Q: The target is a ribosomal protein eL8/eL30/eS12/Gadd45 domain-containing protein from Petrotogaceae: MNKEDKILGLIGFSSRTRSFVFGKDGIRSYIKSLQNKKVVIIASDTGKSTKDDTIKRCESFNVPCVVLKTKTKEDLSNALGKTEVSIVGIEDENIVKGILDLVGGDA

The starting nanobody, numbered sequentially rather than by an antibody scheme, is: QLQLVESGGGLVQAGGSMRLSCAASGSFTVIPMGWHRQAPGKQRELVAAIGYTSTRYDDSVKGRFTISRDNTKNTVYLQMNSLKVEDTAVYYCARSLTLRSPPRYWGQGTQVTVSS

A: Every structure and outcome here is a computed prediction, with no experimental confirmation.

Q: The binder's Thr53, in CDR2, rests against target Lys56 and hydrogen-bonds to target Glu59 through both backbone and side chain. Hypothetically, would Thr53Asp make binding worse or better?

A: Neither, by the prediction, so the baseline stands. Asp53 keeps the Lys56 contact and the backbone bond but loses the side-chain bond. Attraction to the lysine may offset repulsion from the glutamate.

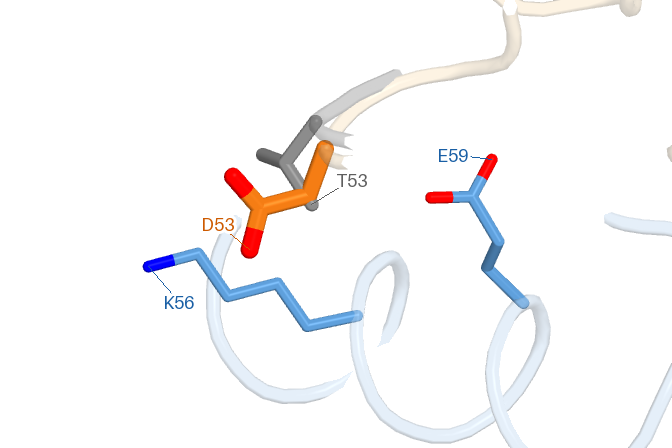
Thr53Asp beside Lys56 and Glu59, with the old side chain gray, the new one orange and target residues blue. These views use one predicted model apiece and draw its polar contacts as dashes; the description keeps to bonds found in a majority of the models.

Q: In the binder's CDR3, Leu99 grazes target Glu59 and Asn62, while Arg100 lies against Asn62 and bonds to it through the backbone. Is Leu99Asn/Arg100Thr likely to gain or lose affinity?

A: Likely to lose a great deal, and the pair is dropped. The variant cannot be placed reliably on the target, so there are no contacts to explain the loss or assign it to either mutation.

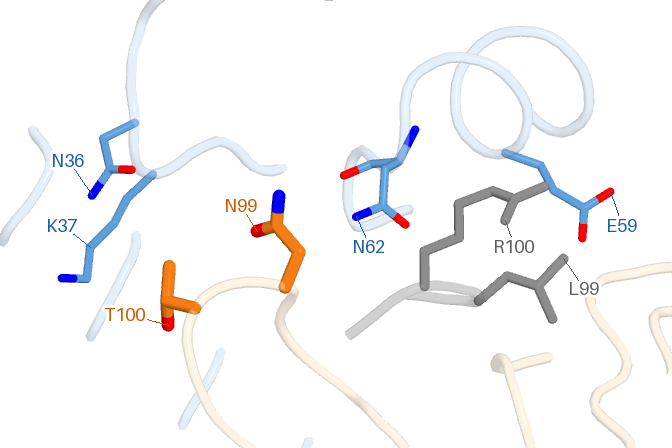
Leu99Asn/Arg100Thr laid onto the baseline's pose, near target Asn36, Lys37, Glu59 and Asn62.

Q: Phe28, in CDR1, sits against target Val66, Val103 and Asp106, with a backbone hydrogen bond to Asp106. Is the Phe28Arg variant going to bind worse?

A: Yes, it is predicted to, so phenylalanine stays. Arg28 only skims target Val67, Leu68, Lys69 and Asp106, and binder Ser27 loses its backbone bond to Asp106. A charged side chain probably replaces the ring poorly on these nonpolar valines.

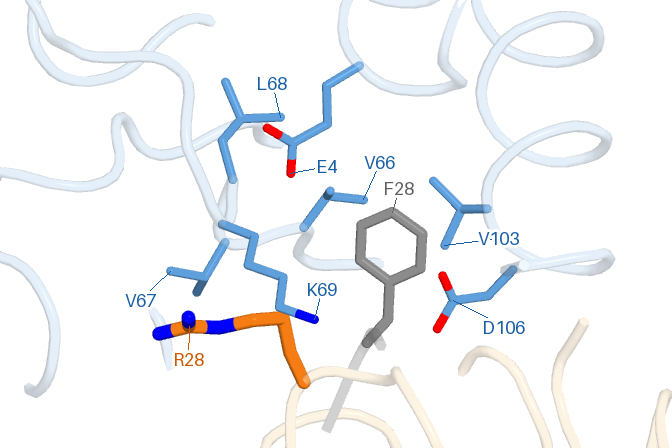
Phe28Arg among target residues including Val66, Lys69, Val103 and Asp106.

Q: Arg100Glu reverses the charge of the CDR3 residue that touches and bonds to target Asn62. Is binding tightened or loosened?

A: Seemingly neither in the model, and the baseline is unchanged. Glu100 still touches Asn62 without the backbone bond, while binder Ser27 and Phe28 let go of target Asp106. Neither those contacts nor the positive charge appears essential.

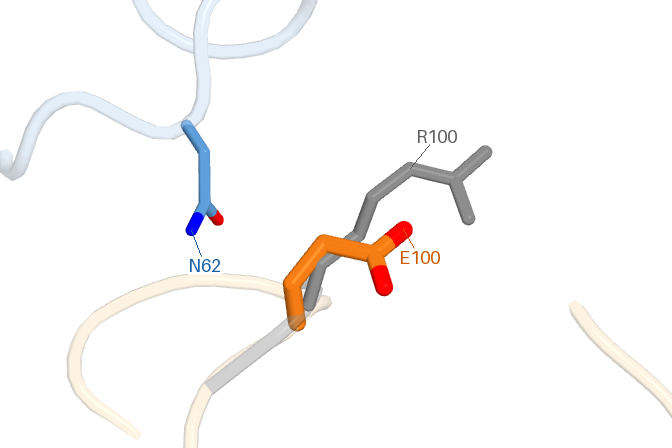
Arg100Glu next to target Asn62.

Q: Hypothetically, would Leu99Tyr, enlarging the CDR3 residue that grazes target Glu59 and Asn62, make binding worse or better?

A: Far worse, as predicted by the model, so leucine remains. No dependable bound arrangement emerges. Leucine's sparse contacts do not explain this, though the larger ring might disturb the loop's shape.

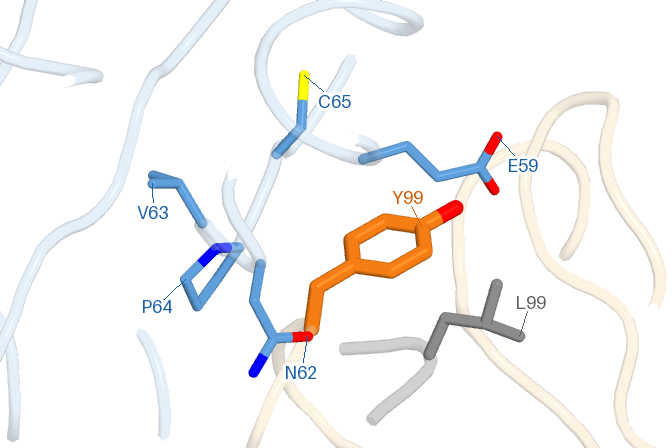
Leu99Tyr laid onto the baseline's pose, near target Glu59 and Asn62 through Cys65.

Q: Val30, in CDR1, nestles against target Ile55 and Val67, and Arg95, in CDR3, forms a salt bridge with target Asp106. Assess whether Val30Gly/Arg95Asn is likely to gain or lose affinity.

A: Likely to lose affinity, and it is set aside. Neither new residue holds a stable contact, and binder Phe28 trades target Asp106 for Lys3 and Ile7. The cost could come from the missing nonpolar packing, the missing arginine or both.

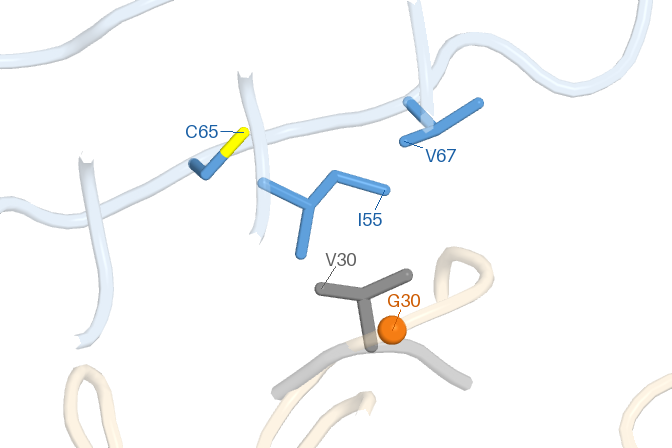
Val30Gly near target Ile55, Cys65 and Val67.

Q: Back in CDR2, Thr53 touches target Lys56 and offers its hydroxyl to target Glu59. Is the Thr53Val variant going to bind worse?

A: No, it is predicted to bind better, and it becomes the baseline. Val53 keeps the Lys56 contact and the backbone bond to Glu59, although binder Ser27 and Phe28 release target Asp106. Valine has threonine's shape with a methyl replacing the hydroxyl, which may better suit the hydrocarbon stretch of the lysine.

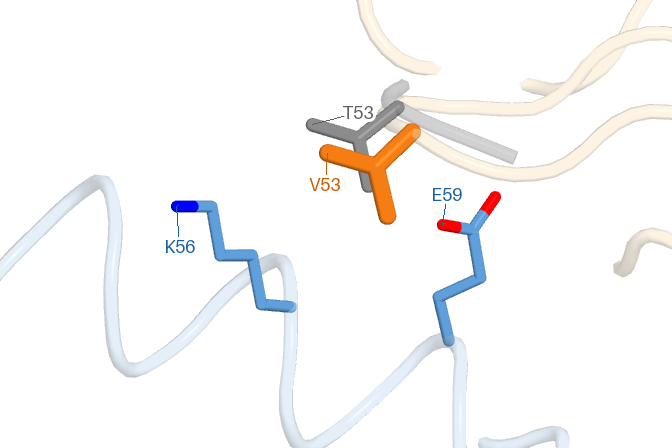
Thr53Val beside target Lys56 and Glu59.

Q: Ile31, in CDR1, touches target Val103. Thr98, in CDR3, hydrogen-bonds to target Asn62 and lies along Asn62, Val63 and Pro64. With Ile31Trp/Thr98Leu, is binding tightened or loosened?

A: Greatly loosened, by the look of the prediction, so neither is kept. Trp31 reaches target Leu100, Val103 and Gly104 and bonds to the Cys65 backbone. Leu98 keeps the packing but loses the hydrogen bond. Binder Leu97 leaves target Leu100, and binder Ser54 and Arg100 lose backbone bonds. Crowding by tryptophan and loss of the hydroxyl are both plausible causes.

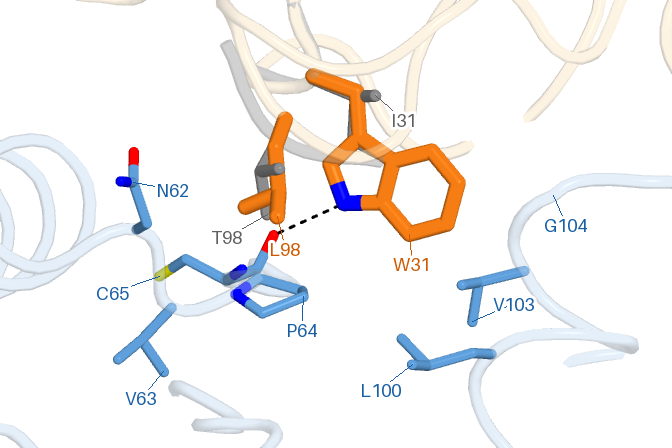
Ile31Trp/Thr98Leu with target Asn62 through Cys65, Leu100, Val103 and Gly104.

Q: Ser54, in CDR2, bonds through its backbone to target Glu59, and Leu97, in CDR3, touches target Leu100. Hypothetically, would Ser54Ala/Leu97Phe make binding worse or better?

A: Neither better nor worse, as computed, so the baseline holds. Ala54 preserves the backbone bond, which needs no hydroxyl. Phe97 spreads across target Pro64, Leu100, Val103 and Gly104, yet the pair shows no net benefit from that wider contact.

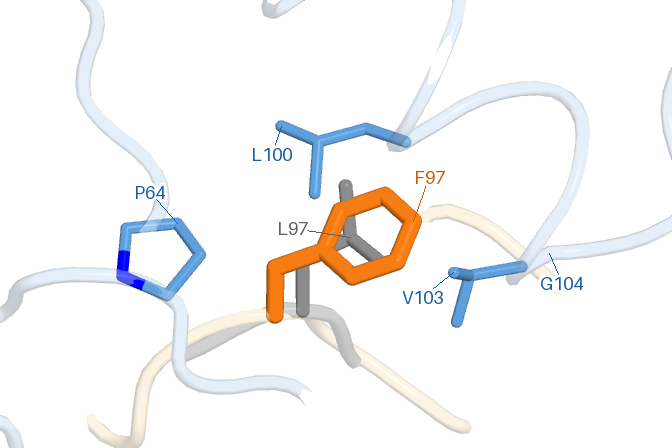
Leu97Phe against target Pro64, Leu100, Val103 and Gly104.

Q: This trial takes Leu99Asn alone, where the CDR3 leucine only brushes target Glu59 and Asn62. Is it likely to gain or lose affinity?

A: Likely to lose a lot, and it is discarded. Asn99 touches and hydrogen-bonds to Glu59, while binder Ser54 loses its backbone bond to that residue. This mutation could thus account for the earlier Leu99Asn/Arg100Thr result. Since tyrosine also fares badly, leucine may support the loop's shape in a way its target contacts do not reveal.

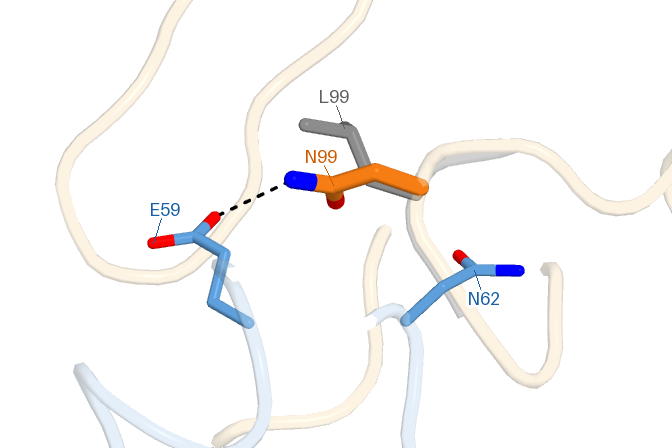
Leu99Asn near target Glu59 and Asn62.

Q: Ile31, in CDR1, contacts target Val103. Tyr52, in CDR2, covers target Asp52, Ile55 and Lys56, hydrogen-bonding to Asp52 and, through its backbone, to Glu59. Is the Ile31Leu/Tyr52Phe variant going to bind worse?

A: No, far better in the prediction, and both mutations join Val53 in the baseline. Phe52 keeps the packing and backbone bond, giving up only the bond to Asp52. Leu31 just brushes target Cys65 and Val103. Binder Leu97 gains Val103, and binder Arg104 replaces Tyr105 against target Gly104. Phenylalanine may avoid the cost of partly burying a hydroxyl, or leucine may let CDR3 settle closer, but this trial cannot separate them.

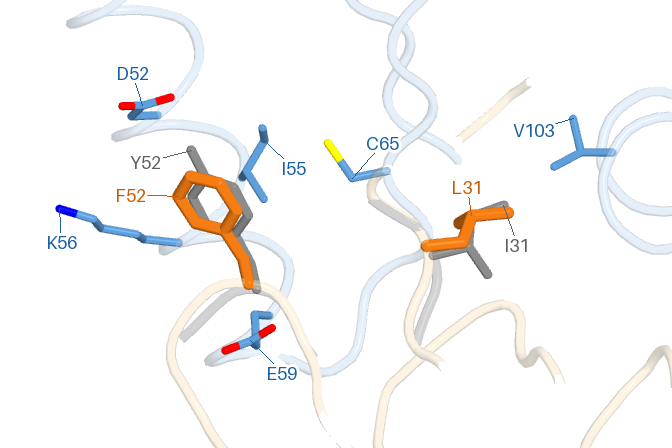
Ile31Leu/Tyr52Phe with target Asp52, Ile55, Lys56, Glu59, Cys65 and Val103.

Q: Gly51, in CDR2, scarcely reaches target Glu59. With Gly51Ala, is binding tightened or loosened?

A: Loosened, by the look of the model, so glycine stays. Ala51 now presses on Glu59, and binder Arg100 loses its backbone bond to target Asn62. Even a methyl may crowd this spot or restrict the backbone.

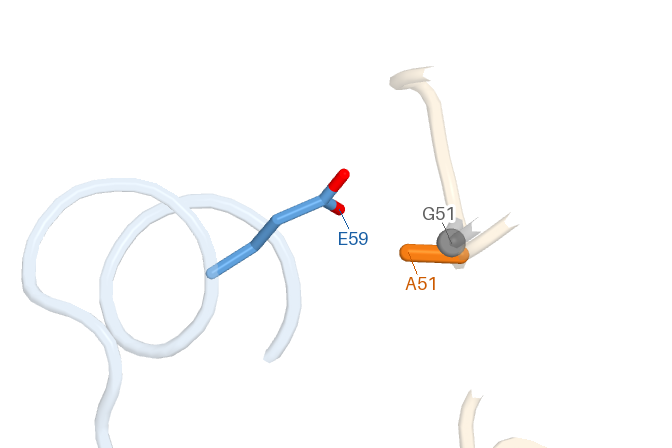
Gly51Ala beside target Glu59.

Q: Next to that glycine, binder Phe52 covers target Asp52, Ile55 and Lys56 and makes a backbone bond to Glu59. Hypothetically, would Gly51Asn/Phe52Asn make binding worse or better?

A: Much worse is the prediction, and the baseline stands. Asn51 hardly meets Ile55 and Glu59, and Asn52 retains only Ile55. Binder positions 52, 53 and 54 all lose their backbone bonds to Glu59, and binder Arg95 loses its bond to the backbone of target Val103. Removing the ring, filling the glycine's space or both probably unseats CDR2.

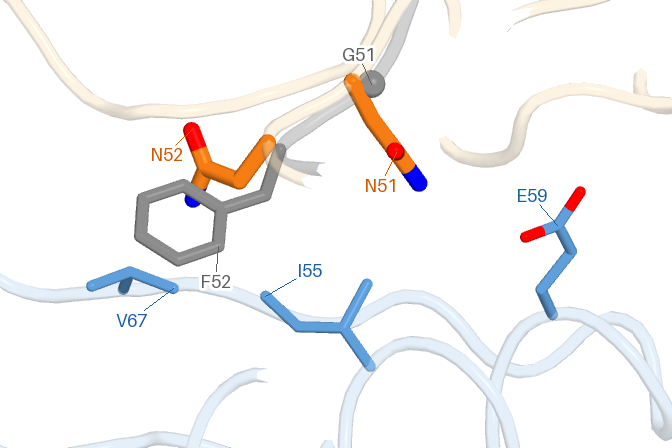
Gly51Asn/Phe52Asn near target Ile55, Glu59 and Val67, with the baseline laid onto the new pose.

Q: Val53, in CDR2, leans on target Lys56 and bonds through its backbone to target Glu59. Assess whether Val53Asn is likely to gain or lose affinity.

A: Likely to lose affinity, so valine is retained. Asn53 keeps both interactions, and binder Phe28 slips off target Lys3, so the local contacts explain little. With threonine and aspartate about level and valine ahead of both threonine and asparagine, the position seems to prefer a nonpolar side chain.

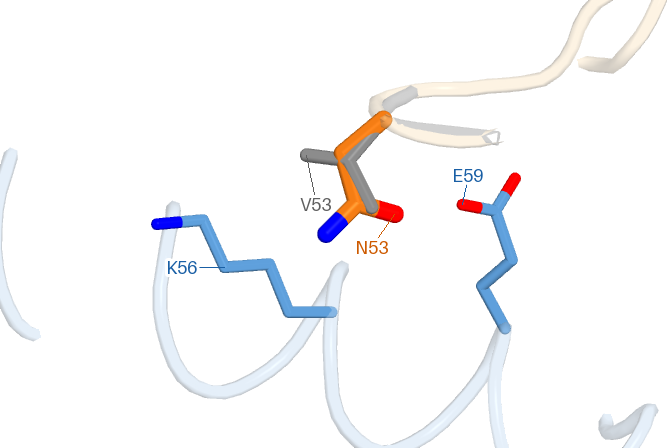
Val53Asn beside target Lys56 and Glu59.

Q: In CDR3, Leu97 meets target Pro64, Leu100 and Val103, while Thr98 bonds to target Asn62 and lies along Asn62 to Pro64. Is the Leu97Tyr/Thr98Gly variant going to bind worse?

A: Yes, far worse as modelled, and it is not carried forward. Tyr97 keeps Pro64 and Leu100 and bonds to the latter's backbone, but loses Val103. Gly98 merely grazes Asn62. Binder Leu99 and Arg100 gain contacts while Arg95 and Arg104 lose some, suggesting that the loop rearranges. Either mutation could be responsible.

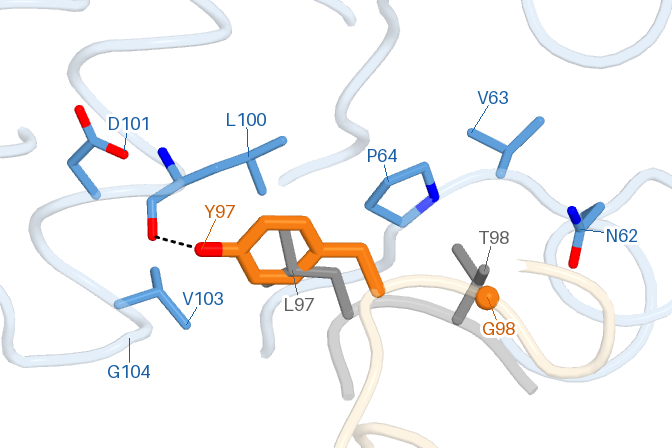
Leu97Tyr/Thr98Gly among target residues including Asn62, Pro64, Leu100 and Val103.

Q: The same Thr98 and its CDR3 neighbor Arg100 both touch and hydrogen-bond to target Asn62. With Thr98Phe/Arg100His, is binding tightened or loosened?

A: Sharply loosened, going by the prediction, so the baseline remains. Phe98 lies along target Asn62, Val63 and Pro64 without the hydrogen bond, and His100 makes no lasting contact. Binder Leu97 also loses target Pro64 and Val103. Because position 100 tolerates glutamate, suspicion falls on Thr98Phe, though it is not tested alone.

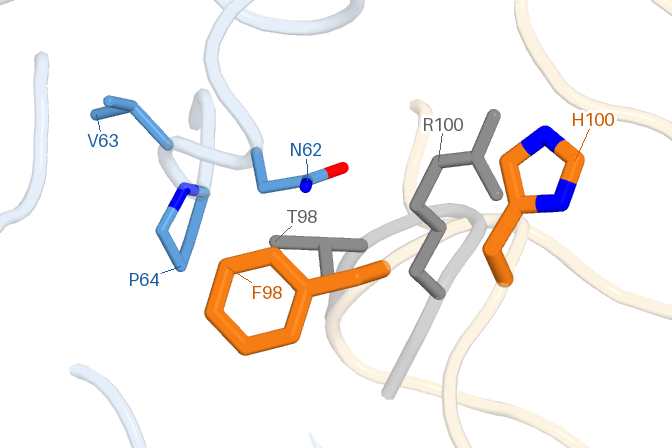
Thr98Phe/Arg100His near target Asn62, Val63 and Pro64.

Q: Which design comes out best overall?

A: The Ile31Leu/Tyr52Phe/Thr53Val variant has a confidently modelled interface and is predicted to bind far better than the start: QLQLVESGGGLVQAGGSMRLSCAASGSFTVLPMGWHRQAPGKQRELVAAIGFVSTRYDDSVKGRFTISRDNTKNTVYLQMNSLKVEDTAVYYCARSLTLRSPPRYWGQGTQVTVSS

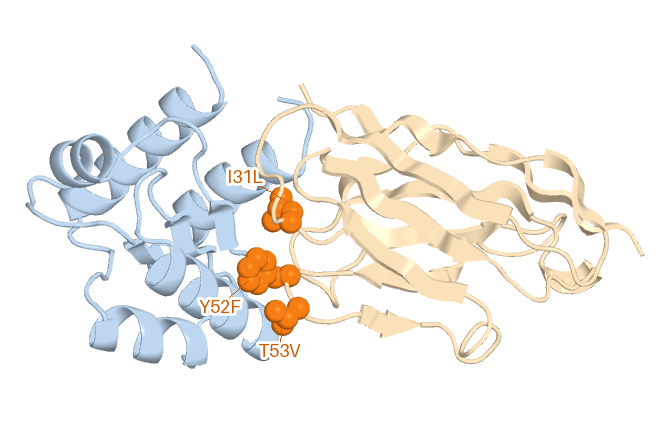
The whole final complex, with the target pale blue, the binder pale orange and the side chains that differ from the start as orange spheres.

Q: What does this target want from a binder?

A: The predictions favor nonpolar side chains against the target helix bearing Ile55, Lys56 and Glu59, despite its charges. Binder Phe52 and Val53 supply the packing, the backbone of positions 52 to 54 bonds to Glu59, and position 51 does best as glycine.

In CDR1, they favor Phe28 on target Lys3, Ile7, Val66 and Val103, and retain Val30 on target Ile55 and Val67. Leu31 is favored together with Phe52, their separate shares unknown. In CDR3, they favor a hydrophobic residue at 97 facing target Pro64, Leu100 and Val103, and leucine at 99. Thr98, which bonds to target Asn62, looks worth keeping, although all its replacements come paired with other mutations. Binder positions 54 and 100 appear more forgiving.

The predictions argue against arginine at 28, added bulk at 51, asparagine at 53, and asparagine or tyrosine at 99. They also caution against chasing new hydrogen bonds, since several variants gain one, lose established contacts elsewhere and are predicted to bind far worse.